We started with an 81-residue minibinder, made of four helices and an aspartate-rich loop, sitting against a YHS domain-containing protein from Flavobacteriia. All the structures and effects described here came from a prediction model and may not reflect real binding.

The target sequence, possibly a single domain of the protein: MRKFIIIILAFVSFGINAQQTDYNLKKGYAAEGYDVTEYFNNKAVEGHKDFTHAYDGVKFKFANQANLDKFKANPTQFLPQYGGYCAYAVADKGKKVGVDPETFEIRDGKLYLFYNSWGNNTLENWTEEGPEKLKAQADAAWAKVQYEKS

The starting design: QLLKELENDPEYRKIRKKIRKIVQKIMIFIMIKYPDKMNNPIVKKIMKILQKLNWFLPDPDDDDDDDDSKLFKKLQKKLQQ

Structure prediction before any mutation:
Amino acid sequence: MRKFIIIILAFVSFGINAQQTDYNLKKGYAAEGYDVTEYFNNKAVEGHKDFTHAYDGVKFKFANQANLDKFKANPTQFLPQYGGYCAYAVADKGKKVGVDPETFEIRDGKLYLFYNSWGNNTLENWTEEGPEKLKAQADAAWAKVQYEKS
Amino acid sequence: QLLKELENDPEYRKIRKKIRKIVQKIMIFIMIKYPDKMNNPIVKKIMKILQKLNWFLPDPDDDDDDDDSKLFKKLQKKLQQ
């Protein structure tokens, strides 16, 4: 009986870590170290090194303890779509491209991040070309690449 | 299949990064040397082509938070004043 329980626990642990969604990590943190909960308050706020939490093997930073606690209570509510890669790049060309953490959209309760550098703001392209259409394209493309590591 | 293999080749990725850096330095050069020409339609078209090239060359691990990207932002801000 004890050996059977140990085998089950080992199998569950192995299965949980068998395949992980790829995240856009900069210096080991998702979302460029920005507080993912603050985007849902329509703010782009840098996290603090004193308020960190790992979820599913991915590290996140938060601006304060309250935001960290909010994330821990329901982590999946705050995760950026497409691992925090540029939503427009995933939709348009099925590619993982870095983002500007200040360029974001909350749509239907979900966080989308966008490349915005060198005079090219892809949130504008997303908005002009139709976010709902591109969201569907990005969802399909992401399913193909989400477990590949960059 | 062949395109995917090429895109993952370390030498090809290194070359793409170098070309991307060159494109970025050309954009900065134009803004520094010809600030009074930035509203010229031909210069605007050249800059747009360079911005498109810079958009199609990134590697997932490219970092657009370097000194040149910060310089570009500063120059762009000054040209709007």
């Amino acid at each position: 009986m004890r050996k059977f329980i140990i085998i089950i626990l080992a199998f569950v642990s192995f299965g949980i870590n068998a395949q992980q969604t790829d995240y856009n990590l900069k210096k080991g943190y998702a979302a460029e170290g920005y507080d993912v909960t603050e985007y849902f308050n329509n703010k782009a706020v840098e996290g603090h090194k004193d308020f960190t939490h790992a979820y599913d093997g991915v590290k996140f930073k938060f601006a304060n303890q309250a935001n960290l606690d909010k994330f821990k209570a329901n982590p999946t509510q705050f995760l950026p779509q497409y691992g925090g890669y540029c939503a427009y790049a995933v939709a348009d060309k099925g590619k993982k491209v870095g983002v500007d953490p200040e360029t974001f959209e909350i749509r239907d309760g979900k966080l989308y991040l966008f490349y915005n550098s060198w005079g090219n703001n892809t949130l504008e392209n997303w908005t002009e070309e139709g976010p709902e259409k591109l969201k569907a394209q990005a969802d399909a493309a992401w399913a193909k690449v989400q477990y590949e590591k960059s | 299949q062949l395109l995917k293999e090429l895109e993952n080749d370390p030498e090809y990725r290194k070359i793409r990064k170098k070309i991307r850096k060159i494109v970025q330095k050309i954009m900065i050069f134009i803004m520094i040397k010809y600030p009074d020409k930035m509203n010229n339609p031909i210069v605007k078209k050249i800059m747009k082509i360079l911005q498109k090239l810079n958009w199609f060359l990134p590697d997932p691990d490219d970092d657009d938070d370097d000194d040149d990207s910060k310089l570009f932002k500063k120059l762009q801000k000054k040209l709007q004043q």

Much of the binder gathered around Trp118, in a loop of the target. Gln24, Met27 and Ile28 reached it from helix 2, Asn54 from helix 3, Asp64 from the acidic loop, and Asp68, Ser69 and Phe72 from helix 4. The binder's Trp55 lay against the target's Tyr88, Ala89, Lys93, Tyr115 and Thr122. In helix 1, Lys4 and Glu7 formed salt bridges with the target's Glu148 and Lys95. This was our first incumbent, the design to beat.

The first design changed phenylalanine 56 to alanine, in helix 3. Per the model, binding moved upward. The ring had only grazed the target's Lys93, and alanine made no lasting contact. Elsewhere, Pro60 settled against the target's Tyr115 and Asp61 hydrogen-bonded to the backbone of its Gly98, while the helix 1 salt bridges and Asn54's hydrogen bond to Tyr115 disappeared. Removing a bulky, little-used side chain may have let the neighbouring loop sit better. This became the incumbent.

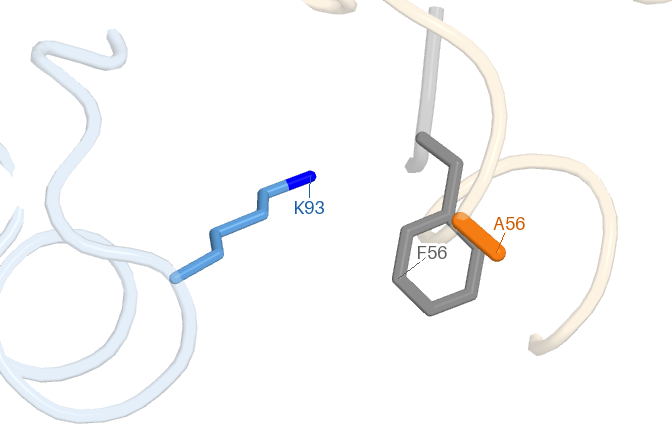
Phenylalanine 56 to alanine beside Lys93, with the old side chain in gray, the new one in orange and target residues in blue. In every panel, a dashed line is a polar contact in that particular model; a bond that most other predictions lack is treated as absent in the text.

Next came phenylalanine 72 to tyrosine, in helix 4. Predicted affinity was essentially maintained. Tyrosine preserved the ring's packing on the target's Trp118 and Gly119, and its hydroxyl allowed a hydrogen bond to the Gly119 backbone. Such a bond may only repay the cost of displacing water. The incumbent stayed.

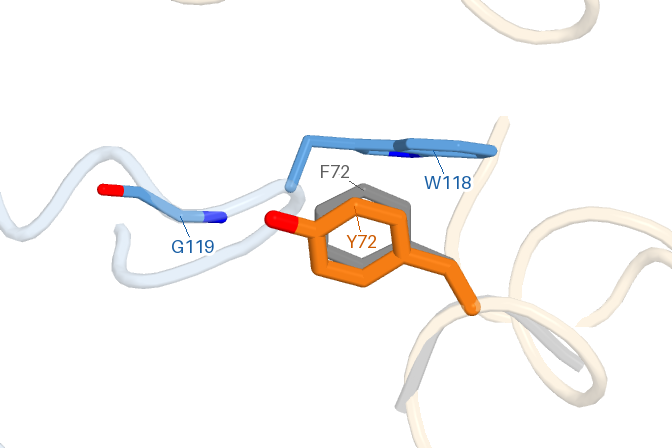
Phenylalanine 72 to tyrosine, with the target's Trp118 and Gly119.

Also in helix 4, we changed serine 69 to threonine. Versus the incumbent, this was probably a much weaker binder. Serine had rested against the target's Trp118, and with threonine the model could not place the binder reliably. The extra methyl group might have been awkward in this particular arrangement, but no contacts were available to show that.

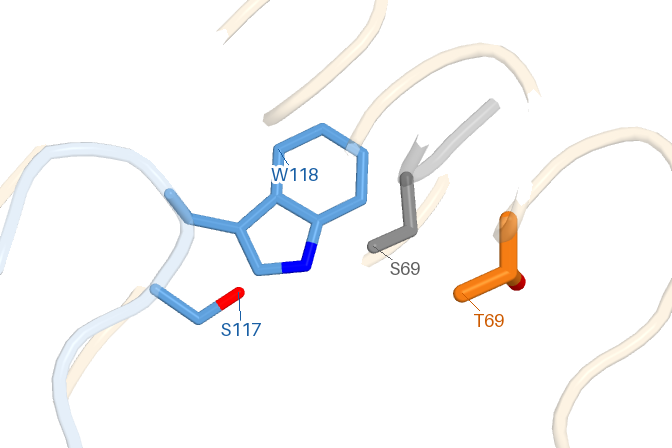
Serine 69 to threonine, laid onto the earlier design's pose, near the target's Ser117 and Trp118.

The following design combined isoleucine 28 to threonine with phenylalanine 72 to tyrosine. Modelled with the target, it seemed a far weaker binder. Both original residues had touched the target's Trp118, and the variant had no trustworthy pose. Since Tyr72 alone had been tolerated, suspicion fell on Thr28, a smaller, more polar residue where helix 2 had offered a hydrophobic surface to the indole ring.

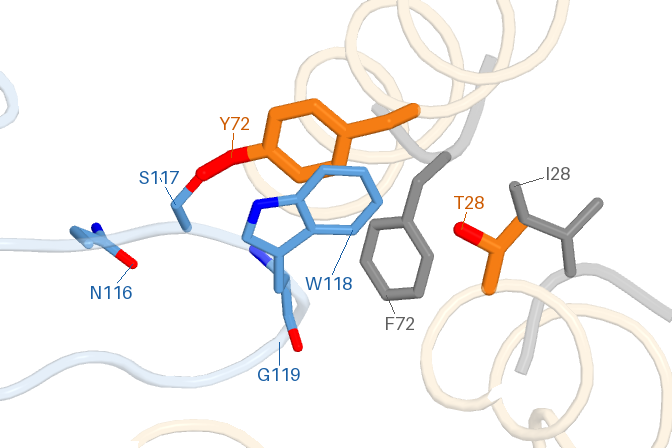
Isoleucine 28 to threonine and phenylalanine 72 to tyrosine, with the target's Asn116, Ser117, Trp118 and Gly119.

We then tried arginine 20 to tyrosine, in helix 2. According to the prediction, it bound much worse than the incumbent. Arginine had only brushed the target's Tyr115 and Trp118, yet the model found no convincing placement with tyrosine. Its charge or flexible reach may have mattered, though such faint contacts did not explain so large an effect.

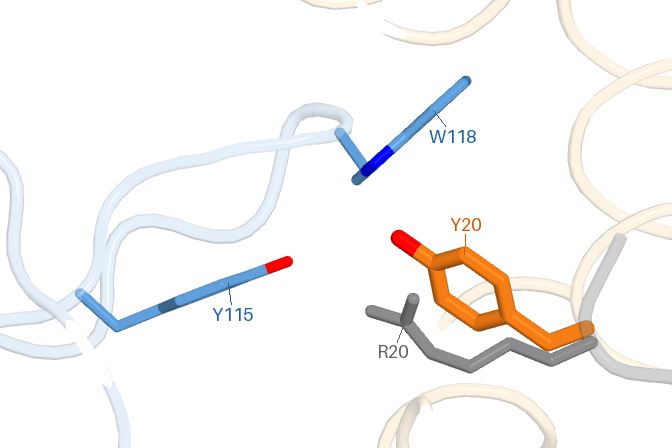
Arginine 20 to tyrosine, laid onto the earlier design's pose, near the target's Tyr115 and Trp118.

In the acidic loop, we changed aspartate 61 to asparagine. The computed binding outcome, against the incumbent, was a heavy loss. Aspartate had formed a salt bridge with the target's Lys26, and had both touched Gly98 and hydrogen-bonded to its backbone. Asparagine, similar in shape but uncharged, left the pose uncertain. This incumbent apparently relied on a carboxylate at that spot.

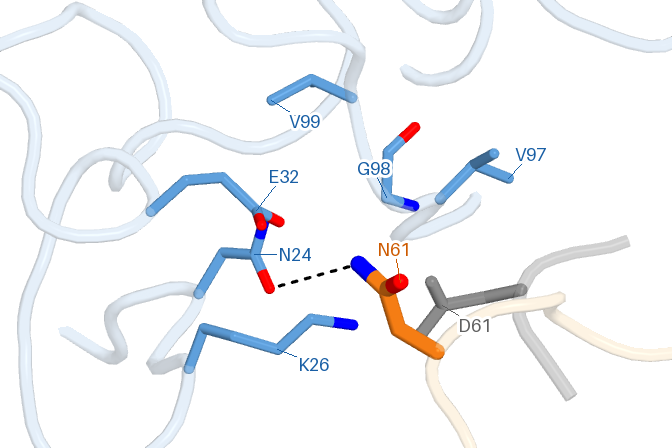
Aspartate 61 to asparagine, with target residues including Lys26, Glu32, Val97 and Gly98.

Then came asparagine 54 to aspartate, in helix 3. Modelled binding moved sharply downward. Asparagine had sat at the edge of the target's Tyr115 and Trp118, and aspartate gave no dependable pose. A plausible reason was the cost of shielding a charge from water beside aromatic rings, with no positive partner to compensate.

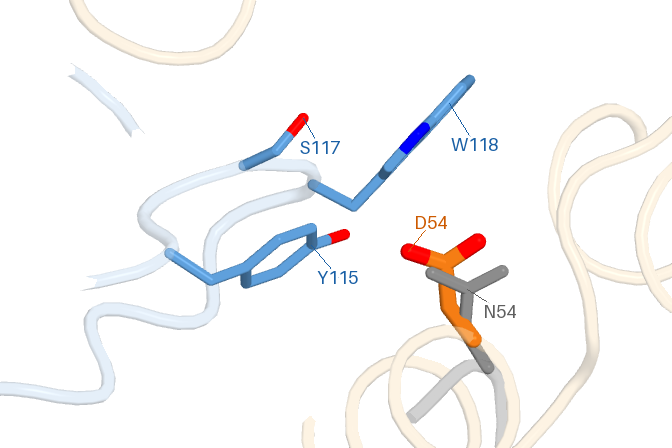
Asparagine 54 to aspartate, laid onto the earlier design's pose, near the target's Tyr115, Ser117 and Trp118.

Another design changed proline 35 to glycine, in the loop after helix 2. Its expected affinity held about level. Neither residue made lasting contact with the target, and the extra backbone freedom seemed to matter little away from the interface. We kept the incumbent.

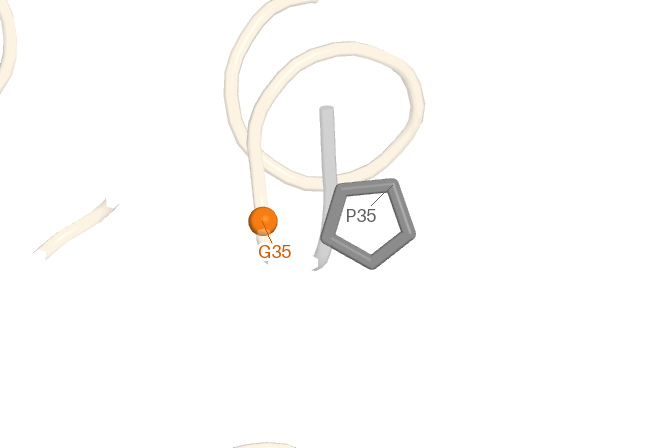
Proline 35 to glycine, with no target residue close enough to be drawn.

At the end of helix 3, we changed leucine 57 to glutamate. Versus the incumbent, the model made this a much weaker binder. Leucine had skimmed the target's Lys93, but glutamate found no stable partner there. The binder shifted, losing Trp55's backbone hydrogen bond to Lys93, Pro60's packing on Tyr115 and Asp61's bond to Gly98. Leucine may have been supporting the binder's own local structure.

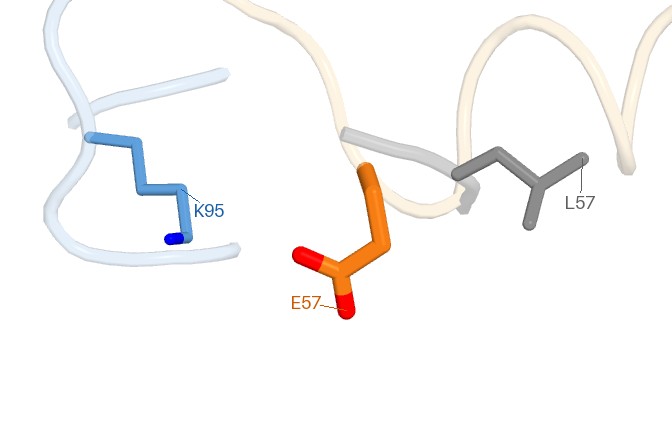
Leucine 57 to glutamate, with the target's Lys95.

The next design paired glutamate 7 to leucine with isoleucine 28 to valine. In the modelled complex, it appeared to bind far more weakly. Glu7, in helix 1, had no persistent target contact in the incumbent, whereas Ile28 lay against the target's Trp118. The variant could not be placed with confidence. Shortening Ile28 was the likelier cause, but the pairing left that unproven.

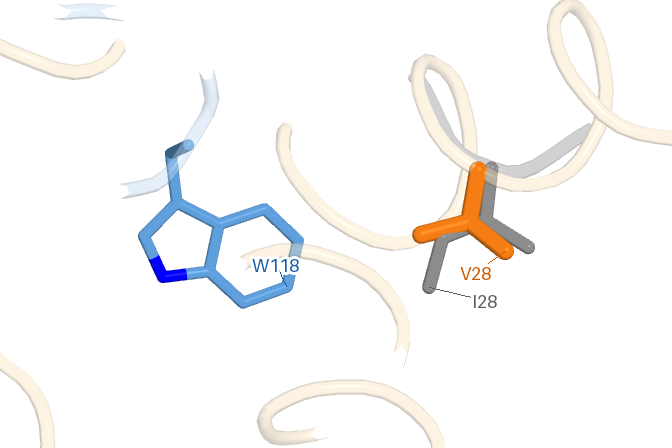
Isoleucine 28 to valine, laid onto the earlier design's pose, beside the target's Trp118.

Within helix 4, we combined aspartate 68 to leucine with phenylalanine 72 to serine. The prediction had it binding much worse than the incumbent. Leu68 packed on the target's Trp118, which aspartate had scarcely reached. Ser72 still touched Trp118 but no longer met Gly119, and Ser69 lost its hold on Trp118. New links from Glu7 to the target's Lys95 and from Gln51 to the Trp118 backbone did not compensate. Losing the ring may have been costly, though neither substitution was tested alone.

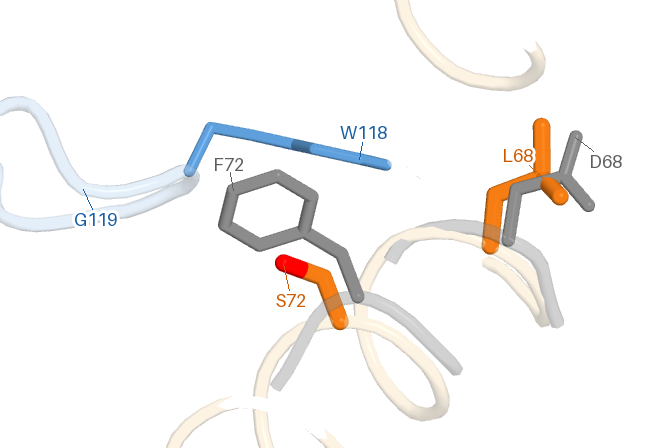
Aspartate 68 to leucine and phenylalanine 72 to serine, with the target's Trp118 and Gly119.

We next paired aspartate 61 to glutamate with phenylalanine 72 to leucine. Relative to the incumbent, the predicted result was a large loss in binding. Glutamate kept the charge but lost the contacts with the target's Lys26 and Gly98, suggesting that length mattered too. Leu72 reached Trp118 but not Gly119. Again Ser69 came off Trp118, while Gln51 bonded to that residue's backbone. Either substitution could have been responsible.

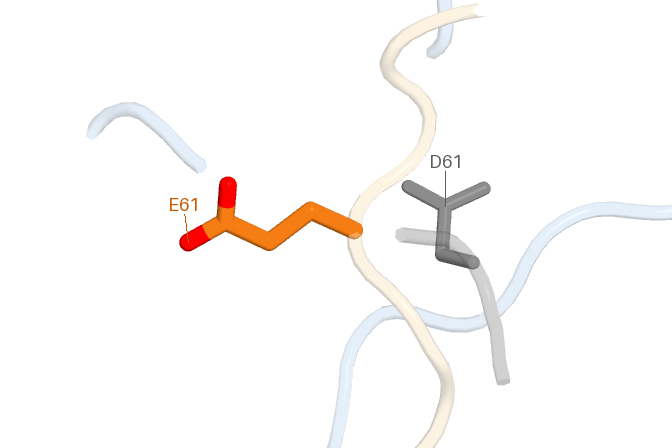
Aspartate 61 to glutamate, with the old binder laid onto the new pose and no target residue close enough to be drawn.

Back in helix 2, we tried isoleucine 28 to tyrosine. Per the model, binding fell steeply. Isoleucine's packing on the target's Trp118 gave way to an unreliable pose, and this time the substitution stood alone. Together with the threonine and valine designs, it suggested a snug hydrophobic site sensitive to both size and shape.

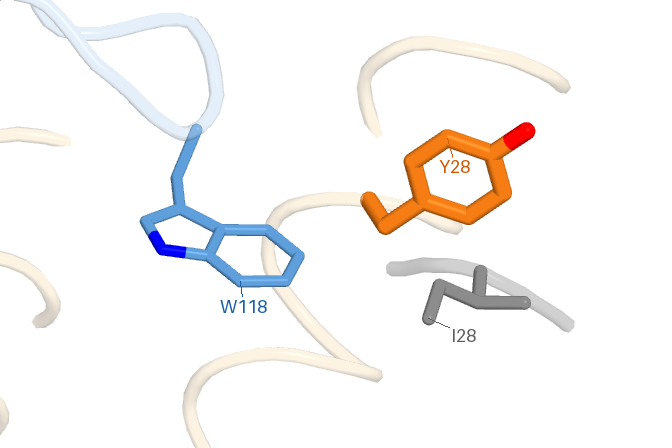
Isoleucine 28 to tyrosine, beside the target's Trp118.

Then we combined glutamine 1 to asparagine with proline 58 to valine. Predicted affinity increased. Position 1 made no lasting target contact either way. Pro58, just past helix 3, had none in the incumbent, but valine packed against the target's Lys93 and Val97. Glu7 regained its salt bridge to the target's Lys95, Arg16 came close to that same positive charge, and Asp64 met Tyr115.

The Trp55 backbone bond, the Pro60 packing on Tyr115 and the Asp61 bond to Gly98 all disappeared, as they had with Glu57, so they were evidently not indispensable. Valine's new hydrophobic contact was the likelier source of the gain, although it was not isolated. Both substitutions went into the new incumbent.

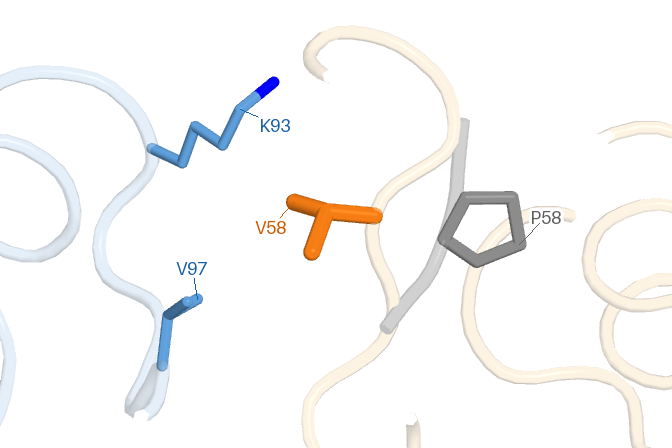
Proline 58 to valine, with the target's Lys93 and Val97.

On that background, we tried arginine 16 to glutamine with phenylalanine 72 to lysine. Against the incumbent, this was probably a far weaker binder. Gln16, in helix 2, removed the like-charge encounter with the target's Lys95. Lys72 touched Trp118 and hydrogen-bonded to Ser117, but let go of Gly119. Glu7's salt bridge and Asp64's contacts with Tyr115 and Trp118 also vanished. Every design lacking a ring at position 72 had now fared badly, though always with a second substitution present.

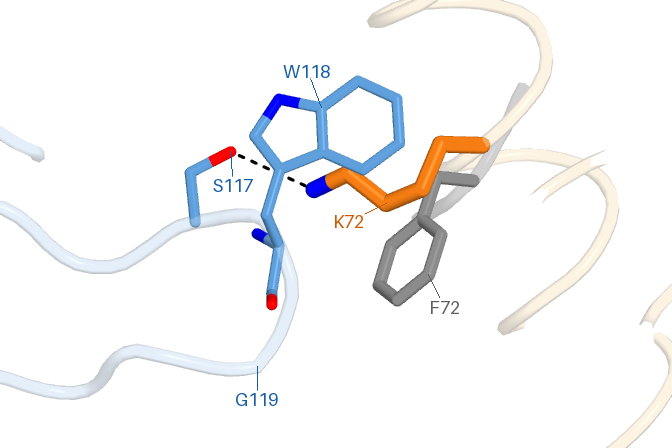
Phenylalanine 72 to lysine, with the target's Ser117, Trp118 and Gly119.

We returned to serine 69 to threonine, now on the incumbent carrying Val58. Modelled in complex, it seemed about the same as a binder. Threonine kept serine's packing on the target's Trp118 and added a hydrogen bond to it, while Asp64 lost its own bond to Trp118 and its contact with Tyr115. That looked like an even trade, and the incumbent stayed. The earlier penalty for threonine apparently depended on the surrounding design.

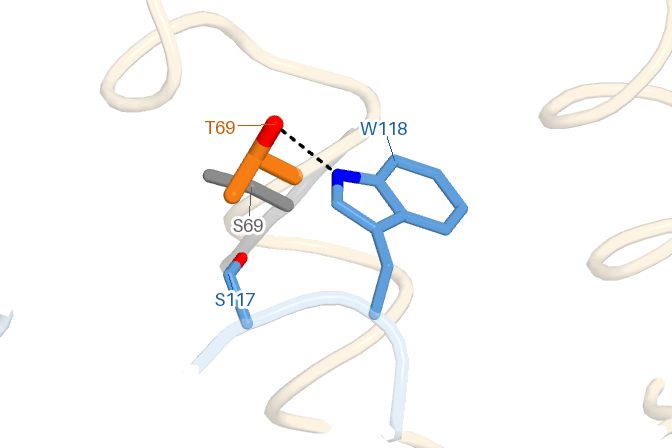
Serine 69 to threonine, with the target's Ser117 and Trp118.

In the acidic loop, we changed aspartate 64 to tyrosine. According to the prediction, it bound better than the incumbent. Aspartate had touched the target's Tyr115 and hydrogen-bonded to Trp118. Tyrosine spread across Gly98, Val99, Asp100, Tyr115 and Ser117, and hydrogen-bonded to the backbones of Asp100 and Asn116. A broad ring with a polar tip seemed well suited to this stretch of accessible backbone. Val58 also gained a backbone bond to the target's Lys95 and Pro60 packed against that lysine, although Asp65 came near the target's similarly charged Glu32. This became the incumbent.

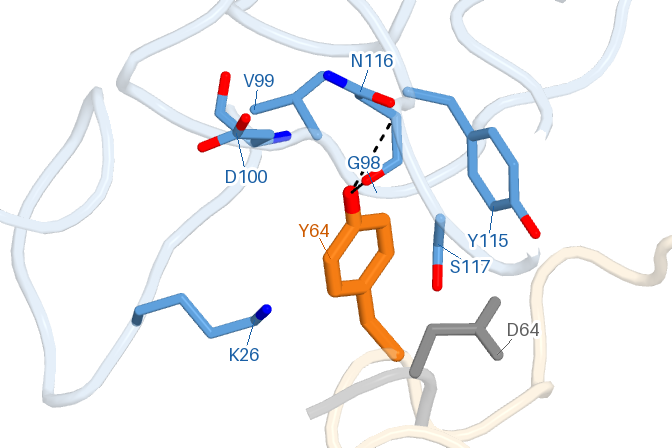
Aspartate 64 to tyrosine, with target residues including Gly98, Val99, Asp100, Tyr115, Asn116 and Ser117.

We then changed glutamate 7 to glutamine, in helix 1. With the incumbent as the comparison, the computed binding outcome was a wash. The salt bridge to the target's Lys95 was lost and glutamine found no replacement, suggesting that this ion pair contributed little. The incumbent stayed.

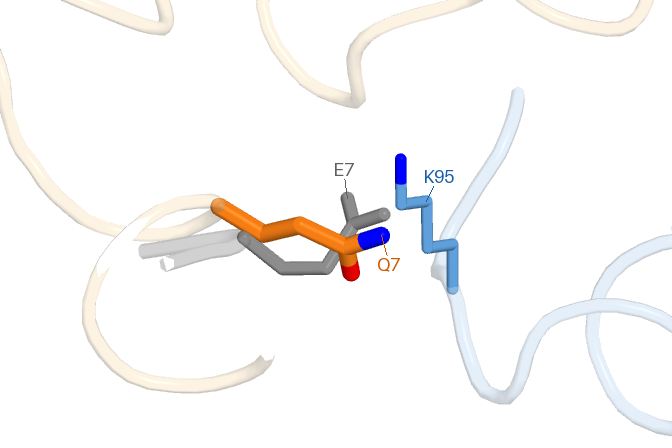
Glutamate 7 to glutamine, with the target's Lys95.

The best design overall therefore carried glutamine 1 to asparagine, phenylalanine 56 to alanine, proline 58 to valine and aspartate 64 to tyrosine. It was predicted to bind far better than the starting design, with a confidently modelled interface.

Its sequence: NLLKELENDPEYRKIRKKIRKIVQKIMIFIMIKYPDKMNNPIVKKIMKILQKLNWALVDPDDDYDDDDSKLFKKLQKKLQQ

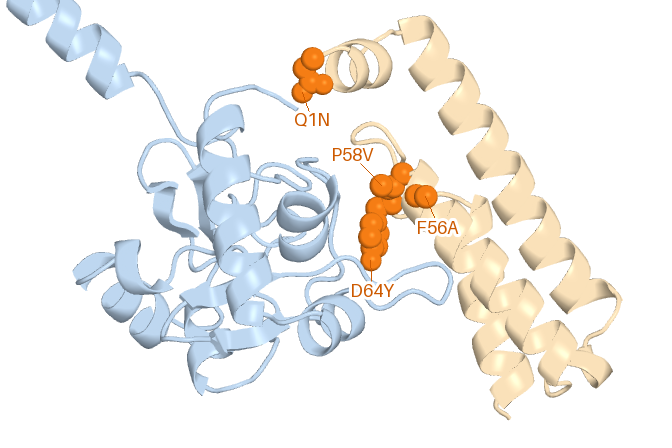
The whole final complex, with the target in pale blue, the binder in pale orange and the side chains that differ from the start as orange spheres.

So what did this target want? The predictions favored a close-fitting surround for its Trp118, with isoleucine at binder position 28 and an aromatic ring, phenylalanine or tyrosine, at 72 that also reached Gly119. Gln24, Met27, Asn54, Asp68 and Ser69 completed that surround. Trp55, never varied, covered the target's Tyr88, Ala89, Lys93, Tyr115 and Thr122, and finally hydrogen-bonded to Asp92. Nearby, the model preferred a small residue at 56, a compact hydrophobic valine at 58 facing the target's Lys93 and Val97, and tyrosine at 64 to combine packing with bonds to the target's backbone.

The predictions argued against resizing Ile28, placing a negative charge at 54 or 57, or replacing Arg20 with tyrosine, and less directly against removing the ring at 72. They also favored retaining Asp61, at least while it engaged the target's Lys26, and treating threonine at 69 with caution. An extra hydrogen bond at 72 or a salt bridge at 7 made little difference. What the predictions favored most was broader, well-fitted packing on the target's loops, with the surround of Trp118 kept intact.